A proline sits in a loop just past a strand of the target, a PadR family transcriptional regulator from Pseudonocardia, and the starting nanobody gathers framework and CDR2 side chains around it. The rest of the site runs along that strand and onto a helix, both rich in charged residues. Nothing here has been measured: the structures and all effects on binding are computed predictions.

Target sequence: MMRSYVQAHLDLLLLAAIRAEPGDGAAVIRHLRERSGGKFAPSSQRVYAALHHLERNRLVERYPEPRRYTLTNSGRRSLEMKRKELDSFVAGVHAVLGQGGAKARPTRAPAASPGSRSPRRG

Starting nanobody: QVQLQESGGGLVQAGGSLRLSCAASGSSFPIFYMGWYRQAPGKQREFVAISGSRRIEYAGSVKGRFTISRDNAKNTVYLQMNSLEPEDTAVYYCNVMDASGDYWGQGTQVTVSA

Folding the sequences together gives this model.
């Protein structure tokens, strides 16, 4: 379910949105929806609660003029760590699923052929 | 859904004082911040003061003259305005945020006569 994935990664998504486009809570919600082609649309309640949590943990700062969230240095480090963790998880998933040249041809025993891996980012 | 009731505005002579109040009702969640903005005729709404989750902040033009405080038990924020100047004349808006959203009051007029 897409909603469960968005919820599980909401902190990452909020930190990324804020880094890309500092703004208020409404702007953050709009950014996620627009950048994901409508796929990431967490409820306003979940977003505002998560923004408050990020602020209390000093990962973001809220400024009153103009009204916006920005990342702290700790927030930038957290975003980078969460991004690397997600990349590693996705790479592991692809490895288990068996990438590469398995063809339309059938089944061999369930020992999957290894395939090429997705490019990694640094 | 949060409803805001502002009060305390009025007419006062320069050098005088007023105290604004804003009571928030209908919130099912803890309130994250409460604050005040103002809008003078023909100008954009501007920040005045905020009691945030970790600190209080003031606009430079009011620092030292205005004091924000809040009563969390009553979900009420106050703005004590001292040494008022004609340039403080504006509609003052309460702003409140909780997990359900970011809310604005309807505003209260403050008029400072020379």
């Amino acid at each position: 379910m897409m909603r469960s994935y968005v919820q599980a990664h909401l902190d990452l998504l909020l930190l990324a949105a804020i880094r890309a486009e500092p703004g208020d809570g409404a702007a953050v919600i709009r950014h996620l929806r627009e950048r994901s082609g409508g796929k990431f649309a967490p409820s306003s309640q979940r977003v505002y609660a998560a923004l408050h949590h990020l602020e209390r943990n000093r990962l973001v700062e809220r400024y009153p003029e103009p009204r916006r969230y920005t990342l702290t240095n700790s927030g930038r480090r957290s975003l980078e760590m969460k991004r690397k963790e997600l990349d590693s998880f996705v790479a592991g998933v692809h490895a288990v699923l068996g990438q590469g040249g398995a063809k339309a041809r059938p089944t061999r025993a369930p020992a999957a052929s290894p395939g090429s891996r997705s490019p990694r980012r640094g | 859904q949060v409803q805001l009731q502002e009060s305390g505005g009025g007419l006062v002579q320069a050098g005088g004082s007023l105290r604004l109040s804003c009571a928030a009702s209908g919130s099912s969640f803890p309130i994250f911040y409460m604050g005040w903005y103002r809008q003078a005729p023909g100008k954009q709404r501007e920040f005045v003061a905020i009691s945030g989750s970790r600190r209080i902040e003031y606009a430079g033009s009011v620092k030292g003259r205005f004091t924000i405080s809040r009563d969390n038990a009553k979900n009420t924020v106050y703005l004590q305005m001292n040494s008022l100047e004609p340039e403080d004349t504006a509609v003052y808006y309460c702003n409140v945020m909780d997990a359900s959203g970011d809310y604005w009051g309807q505003g209260t007029q403050v008029t400072v006569s020379a």

Numbering is sequential along each chain and follows no antibody scheme. At the start, the binder's Phe47, Ile50 and Glu57 lie against that proline, target Pro64. In CDR1, Phe29 meets target Gln45, and Phe32 covers target Ala49 and His52. The binder's Arg54 and Arg55 form salt bridges with target Glu61, as its Asp102 does with target Arg67. All mutations are in the binder, and each variant is built on and compared with the baseline, the best design so far.

Glutamine in place of Phe32, with tryptophan in place of Arg54, is predicted to impair binding severely. The variant gives up an aromatic contact with the target helix and a salt bridge to target Glu61. It has no reliable modelled position on the target, so what the new side chains do is unknown.

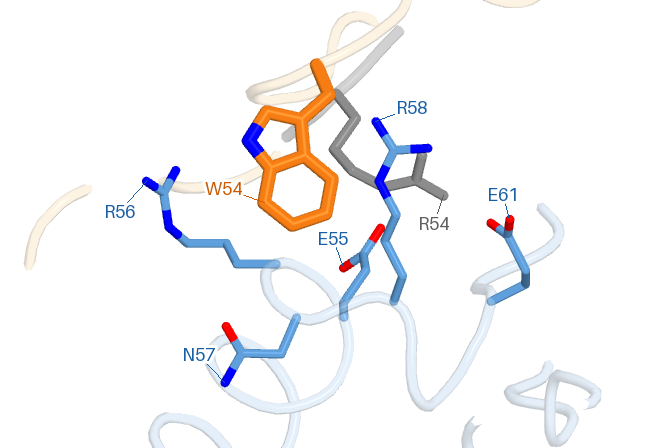
Tryptophan (orange) in place of Arg54 (gray), laid onto the earlier design's pose, with target residues including Glu55, Arg58 and Glu61 in blue. Here and below, any dashes link polar atoms that lie close in one sampled model; a bond that most other predictions lack is treated as absent in the text.

With valine in place of Ile50, tryptophan in place of Arg54, tyrosine in place of Glu57 and glutamate in place of Met97, predicted binding is improved, and this becomes the baseline. Arg54 paired with target Glu61 but also sat near the like charge of target Arg58. The neutral tryptophan rests against that arginine and hydrogen-bonds to target Glu55. Val50 and Tyr57 keep contact with target Pro64, and the tyrosine also reaches the target's Tyr63 and hydrogen-bonds to its Glu61 and Arg62 backbone. Glu97 trades methionine's contact with target Tyr48 for salt bridges to target Arg62 and Arg67. Better charge matching is a plausible cause, though no single mutation can be credited.

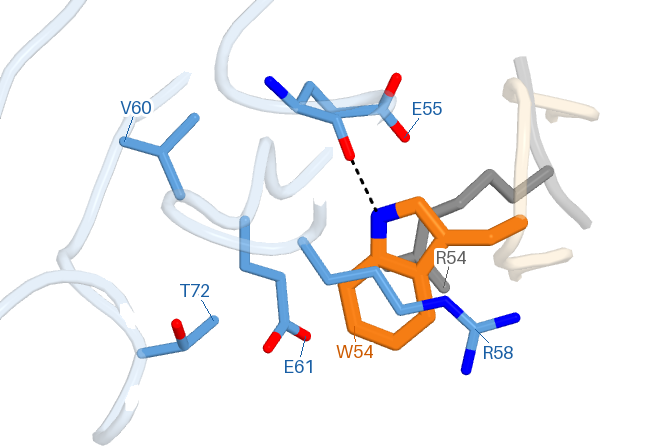
Tryptophan in place of Arg54, with target Glu55, Arg58, Val60, Glu61 and Thr72.

Asparagine in place of Ser53, methionine in place of Tyr57, arginine in place of Glu97 and threonine in place of Asp102 are together predicted to be very harmful. No dependable complex emerges. The acidic partners of target Arg67 are gone and a positive charge is introduced in their stead, so repulsion may contribute.

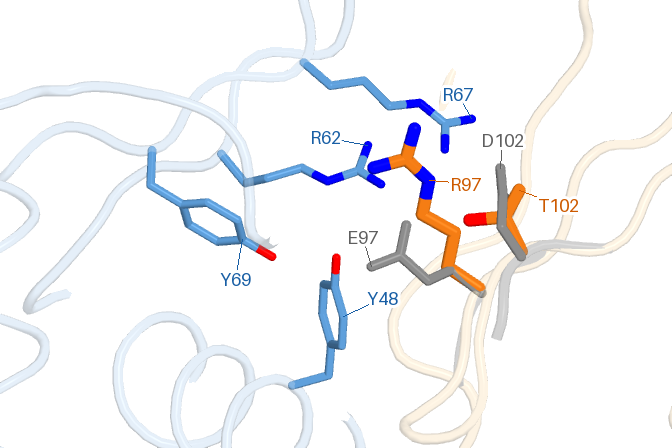
Arginine in place of Glu97 and threonine in place of Asp102, laid onto the earlier pose beside target Arg62 and Arg67.

A variant with asparagine in place of Gly52, tryptophan in place of Asn95, tyrosine in place of Glu97 and valine in place of Ala99 has sharply reduced predicted binding. Its placement is uncertain. In the baseline, Asn95 and Glu97 both engage target Arg67, and bulky rings probably suit that polar cluster poorly.

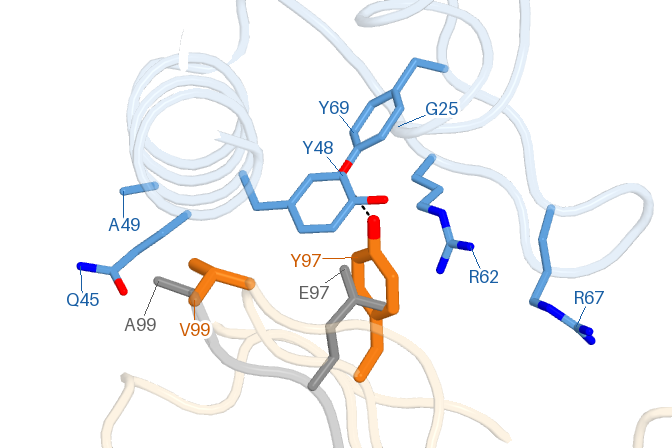
Tyrosine in place of Glu97 and valine in place of Ala99, near target Tyr48, Ala49, Arg62 and Arg67.

Histidine in place of Phe29, on its own, is predicted to be harmful. Either ring lies against target Gln45, but the binder's Phe32 now loses touch with target Tyr48 and Ala49, which suggests a looser fit of CDR1 on the helix.

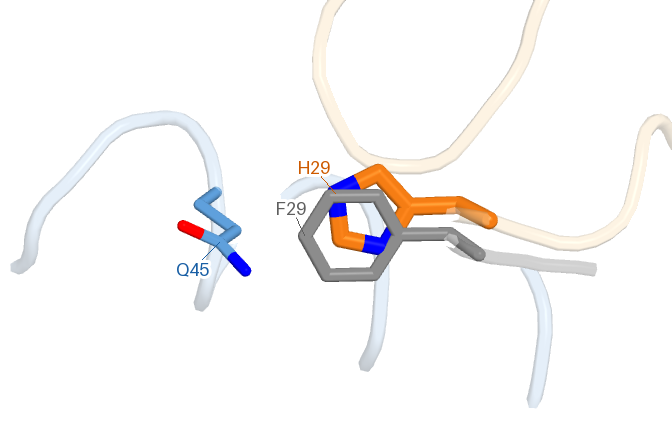
Histidine in place of Phe29, beside target Gln45.

Histidine in place of Phe32 and glycine in place of Tyr33 are predicted to impair binding. His32 retains target His52 but lets go of target Tyr48 and Ala49. Glycine only grazes target Arg62, where the tyrosine covered both it and target Glu55. The lost packing is the likely cost.

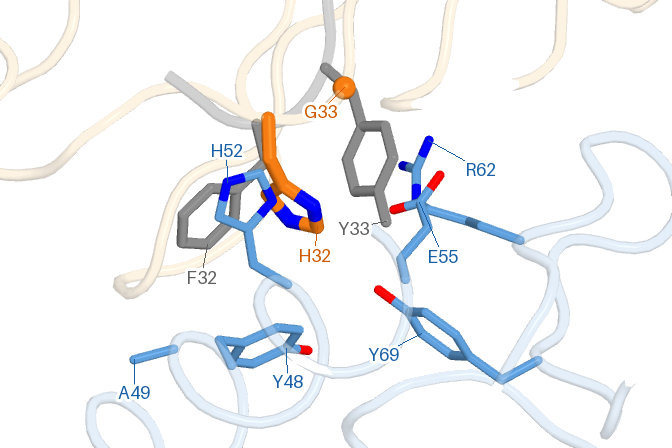
Histidine in place of Phe32 and glycine in place of Tyr33, near target Tyr48, His52, Glu55 and Arg62.

Combining tyrosine in place of Phe32, isoleucine in place of Val50, histidine in place of Tyr57 and leucine in place of Ser100 reduces predicted binding. Positions 32 and 50 keep their partners, and position 100 still has no lasting contact. The clearest loss is the hydrogen bond from position 57 to target Glu61, which histidine may be too short to make.

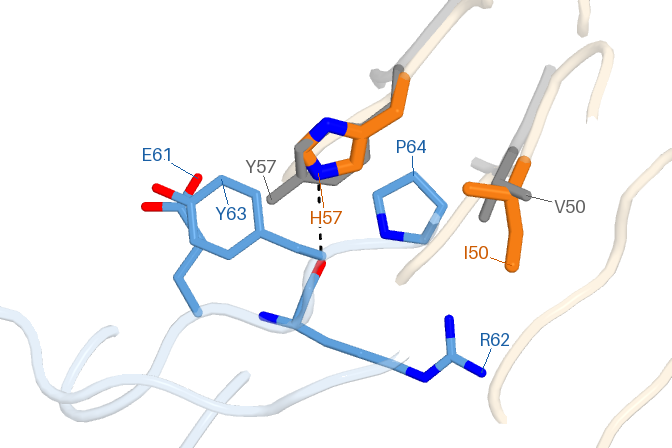
Histidine in place of Tyr57 and isoleucine in place of Val50, with target Glu61 through Pro64.

Glycine in place of Tyr33, phenylalanine in place of Trp54, methionine in place of Glu97 and asparagine in place of Ala99 are predicted to impair binding greatly. Phenylalanine still meets target Arg58 but, lacking tryptophan's ring NH, loses the hydrogen bonds to target Glu55. Methionine cannot form salt bridges with the target's arginines, and glycine again strips away packing. A new hydrogen bond from Asn99 to target His52 does not appear to compensate.

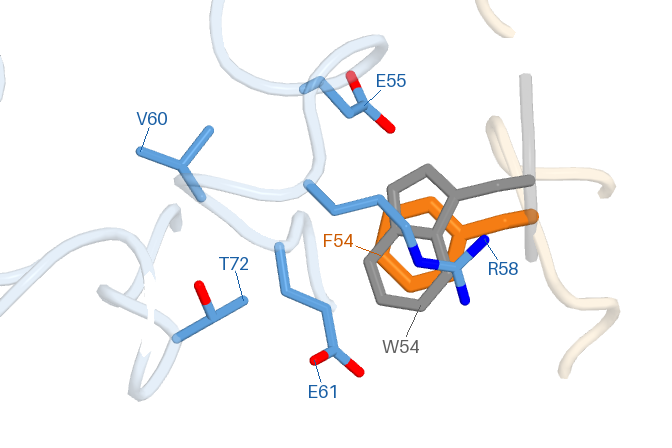
Phenylalanine in place of Trp54, near target Glu55, Arg58 and Glu61.

Histidine in place of Phe29, paired with glutamine in place of Phe32, is predicted to improve binding greatly, and both mutations join the baseline. His29 stays against target Gln45. Where Phe32 offered only packing, glutamine keeps contact with target His52 and hydrogen-bonds to target Glu55 and Arg56; its amide can donate to an acid and accept from a base. The binder's Glu97 also gains a hydrogen bond to target His52. Since His29 alone was unfavorable, Gln32 appears to make the difference. Its benefit seems to depend on context, because Gln32 with Trp54 fared badly in the starting design.

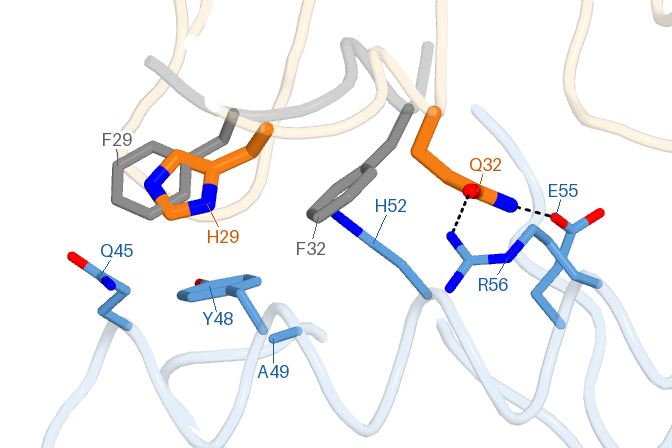
Glutamine in place of Phe32 and histidine in place of Phe29, near target Gln45, His52, Glu55 and Arg56.

With phenylalanine in place of His29, phenylalanine in place of Gln32, glycine in place of Trp54 and histidine in place of Tyr57, predicted binding falls steeply. The binder cannot be placed with confidence. Removing side chains that hydrogen-bond to target Glu55, Arg56 and Glu61 probably weakens the hold on helix and strand at once.

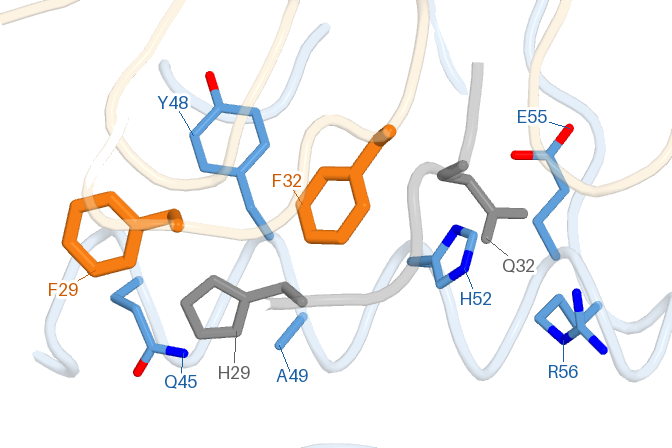
Phenylalanine in place of both Gln32 and His29, near target Gln45, His52, Glu55 and Arg56.

Tyrosine in place of Gln32 is predicted to be harmful. The ring settles on target Ala49 and His52, but its hydroxyl does not reproduce the hydrogen bonds to target Glu55 and Arg56. As a lone mutation, it supports the idea that a well-placed amide is worth more here than aromatic surface.

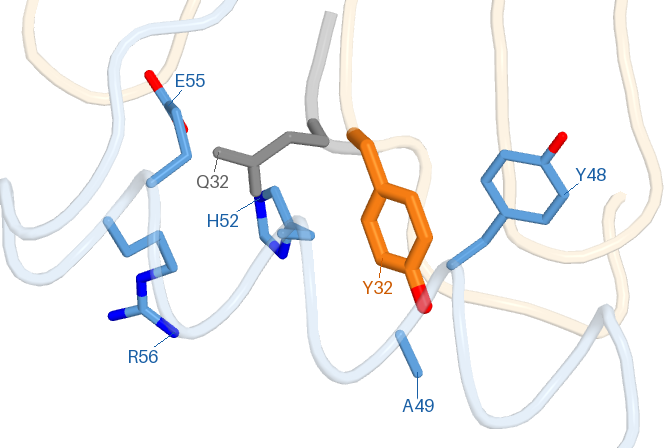
Tyrosine in place of Gln32, near target Ala49, His52, Glu55 and Arg56.

Serine in place of Gly52 and proline in place of Tyr57 leave predicted binding much reduced. Serine, like glycine, only brushes target Glu55. Proline gives up target Glu61 and Tyr63 and hardly reaches target Pro64, from which the binder's Val50 also parts. The contacts point to position 57, where proline may also distort the backbone, but the mutations are not tested separately.

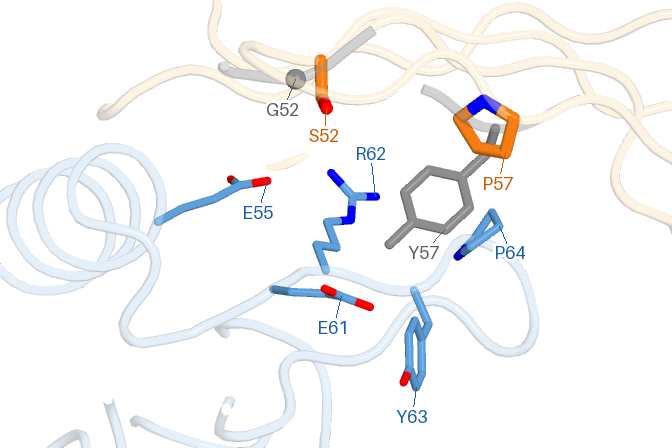
Proline in place of Tyr57 and serine in place of Gly52, with target Glu55 and Glu61 through Pro64.

Phenylalanine in place of His29, tyrosine in place of Gln32, glycine in place of Trp54 and lysine in place of Arg55 are predicted to be highly harmful. Tyr32 again packs without hydrogen bonding. Glycine vacates the patch that tryptophan covered across target Glu55, Arg58, Glu61 and Thr72. Lysine keeps the positive charge yet loses the salt bridge to target Glu61, perhaps through shorter reach or a shifted loop.

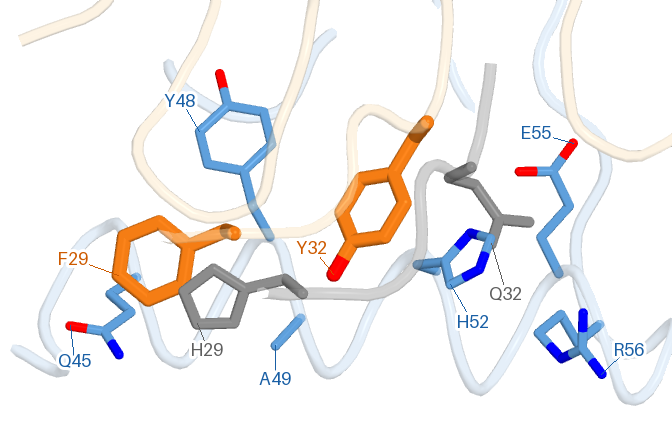
Tyrosine in place of Gln32 and phenylalanine in place of His29, near target Gln45, Tyr48, His52 and Glu55.

Introducing asparagine in place of Tyr33, leucine in place of Val50, asparagine in place of Ser53 and leucine in place of Tyr57 is predicted to impair binding severely. No trustworthy arrangement of the chains results. Loss of the tyrosine rings that lie along target Arg62, Tyr63 and Pro64 is one possible reason.

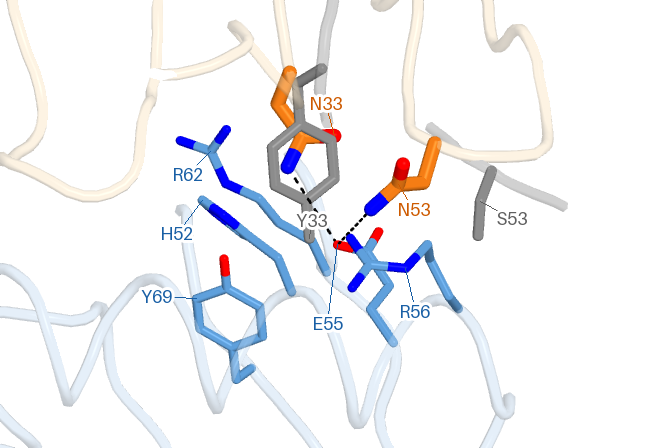
Asparagine in place of both Tyr33 and Ser53, near target Glu55, Arg56 and Arg62.

With asparagine in place of Gln32 and histidine in place of Ser53, predicted binding is reduced. The shorter amide still bonds to target Glu55 but no longer to target Arg56. His53 leans on both without serine's hydrogen bonds, and the binder's Trp54 slips off target Glu61 and Thr72. Side-chain length seems to matter closely at this part of the helix.

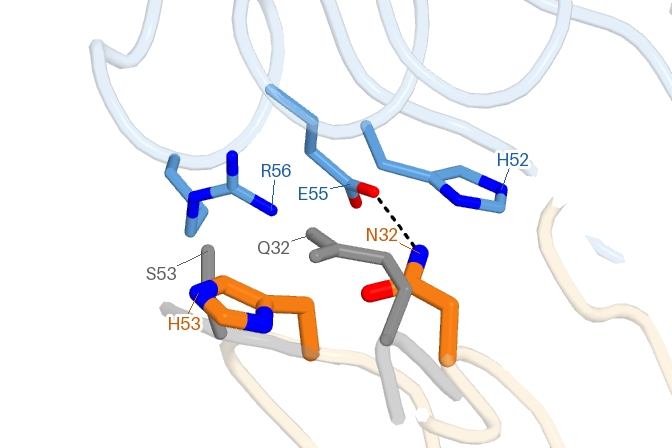
Asparagine in place of Gln32 and histidine in place of Ser53, with target His52, Glu55 and Arg56.

Valine in place of Tyr33, alanine in place of Gly52, aspartate in place of Ser53 and arginine in place of Tyr57 are predicted to be very harmful. The modelled complex is too uncertain to read. Aspartate would put a negative charge where serine hydrogen-bonds to target Glu55, which may compound the loss of the tyrosines.

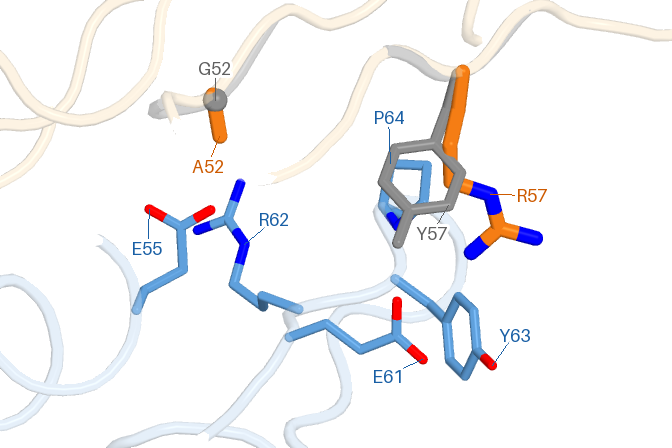
Arginine in place of Tyr57 and alanine in place of Gly52, laid onto the earlier pose with target Glu55 and Glu61 through Pro64.

Threonine in place of the binder's Ile56 is predicted to be helpful, and it is kept. Neither side chain makes a persistent contact with the target, so the contacts do not explain the gain.

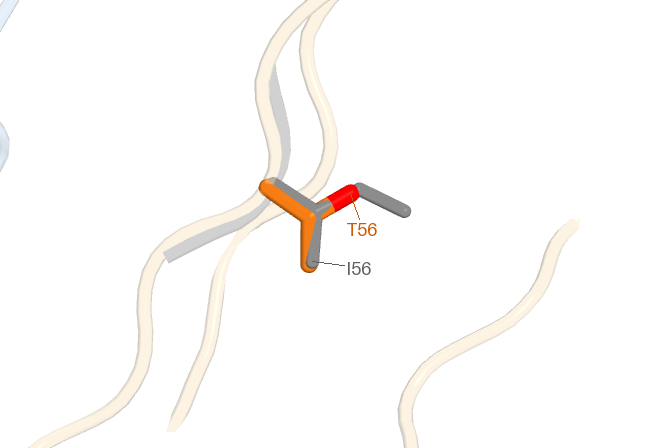
Threonine in place of Ile56, with no target residue close enough to be drawn.

This variant is the best design overall, with a confidently modelled interface and predicted binding far better than at the start. It carries His29, Gln32, Val50, Trp54, Thr56, Tyr57 and Glu97.

Final nanobody: QVQLQESGGGLVQAGGSLRLSCAASGSSHPIQYMGWYRQAPGKQREFVAVSGSWRTYYAGSVKGRFTISRDNAKNTVYLQMNSLEPEDTAVYYCNVEDASGDYWGQGTQVTVSA

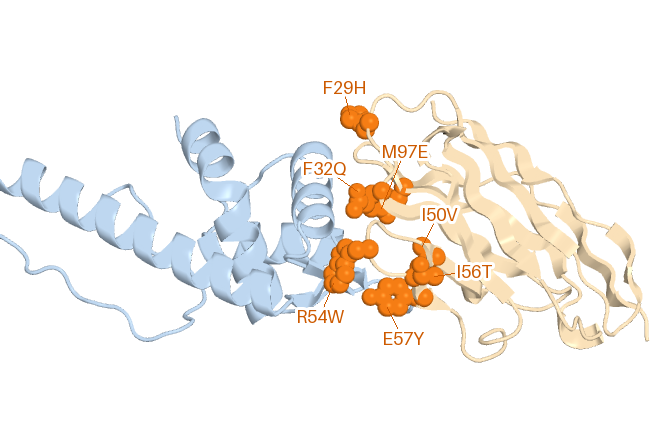
The whole final complex, with the target pale blue, the binder pale orange and side chains that differ from the start as orange spheres.

Against the target's helix, the predictions favor neutral hydrogen-bonding side chains: glutamine at binder position 32, serine at 53 and tryptophan at 54, all converging on target Glu55. The glutamine has the most direct support, with the rest of this interface in place, and histidine at 29 is favored only alongside it. Along the target's strand and Pro64, they favor tyrosines at binder positions 33 and 57, hydrophobic packing from Phe47 and Val50, and arginine at 55 opposite target Glu61. Facing target Arg62 and Arg67, they favor acids at binder positions 97 and 102, backed by hydrogen bonds from Tyr37 and Asn95. Threonine is preferred to isoleucine at binder position 56, for no evident reason.

Most of these preferences come from mutations made in groups, and Tyr37 and Phe47 are never varied. Within those limits, the predictions argue against aromatic rings in place of Gln32, smaller side chains at 33 or 54, bulk or negative charge at 53, replacing the tyrosine at 57, and removing the negative charge at 97.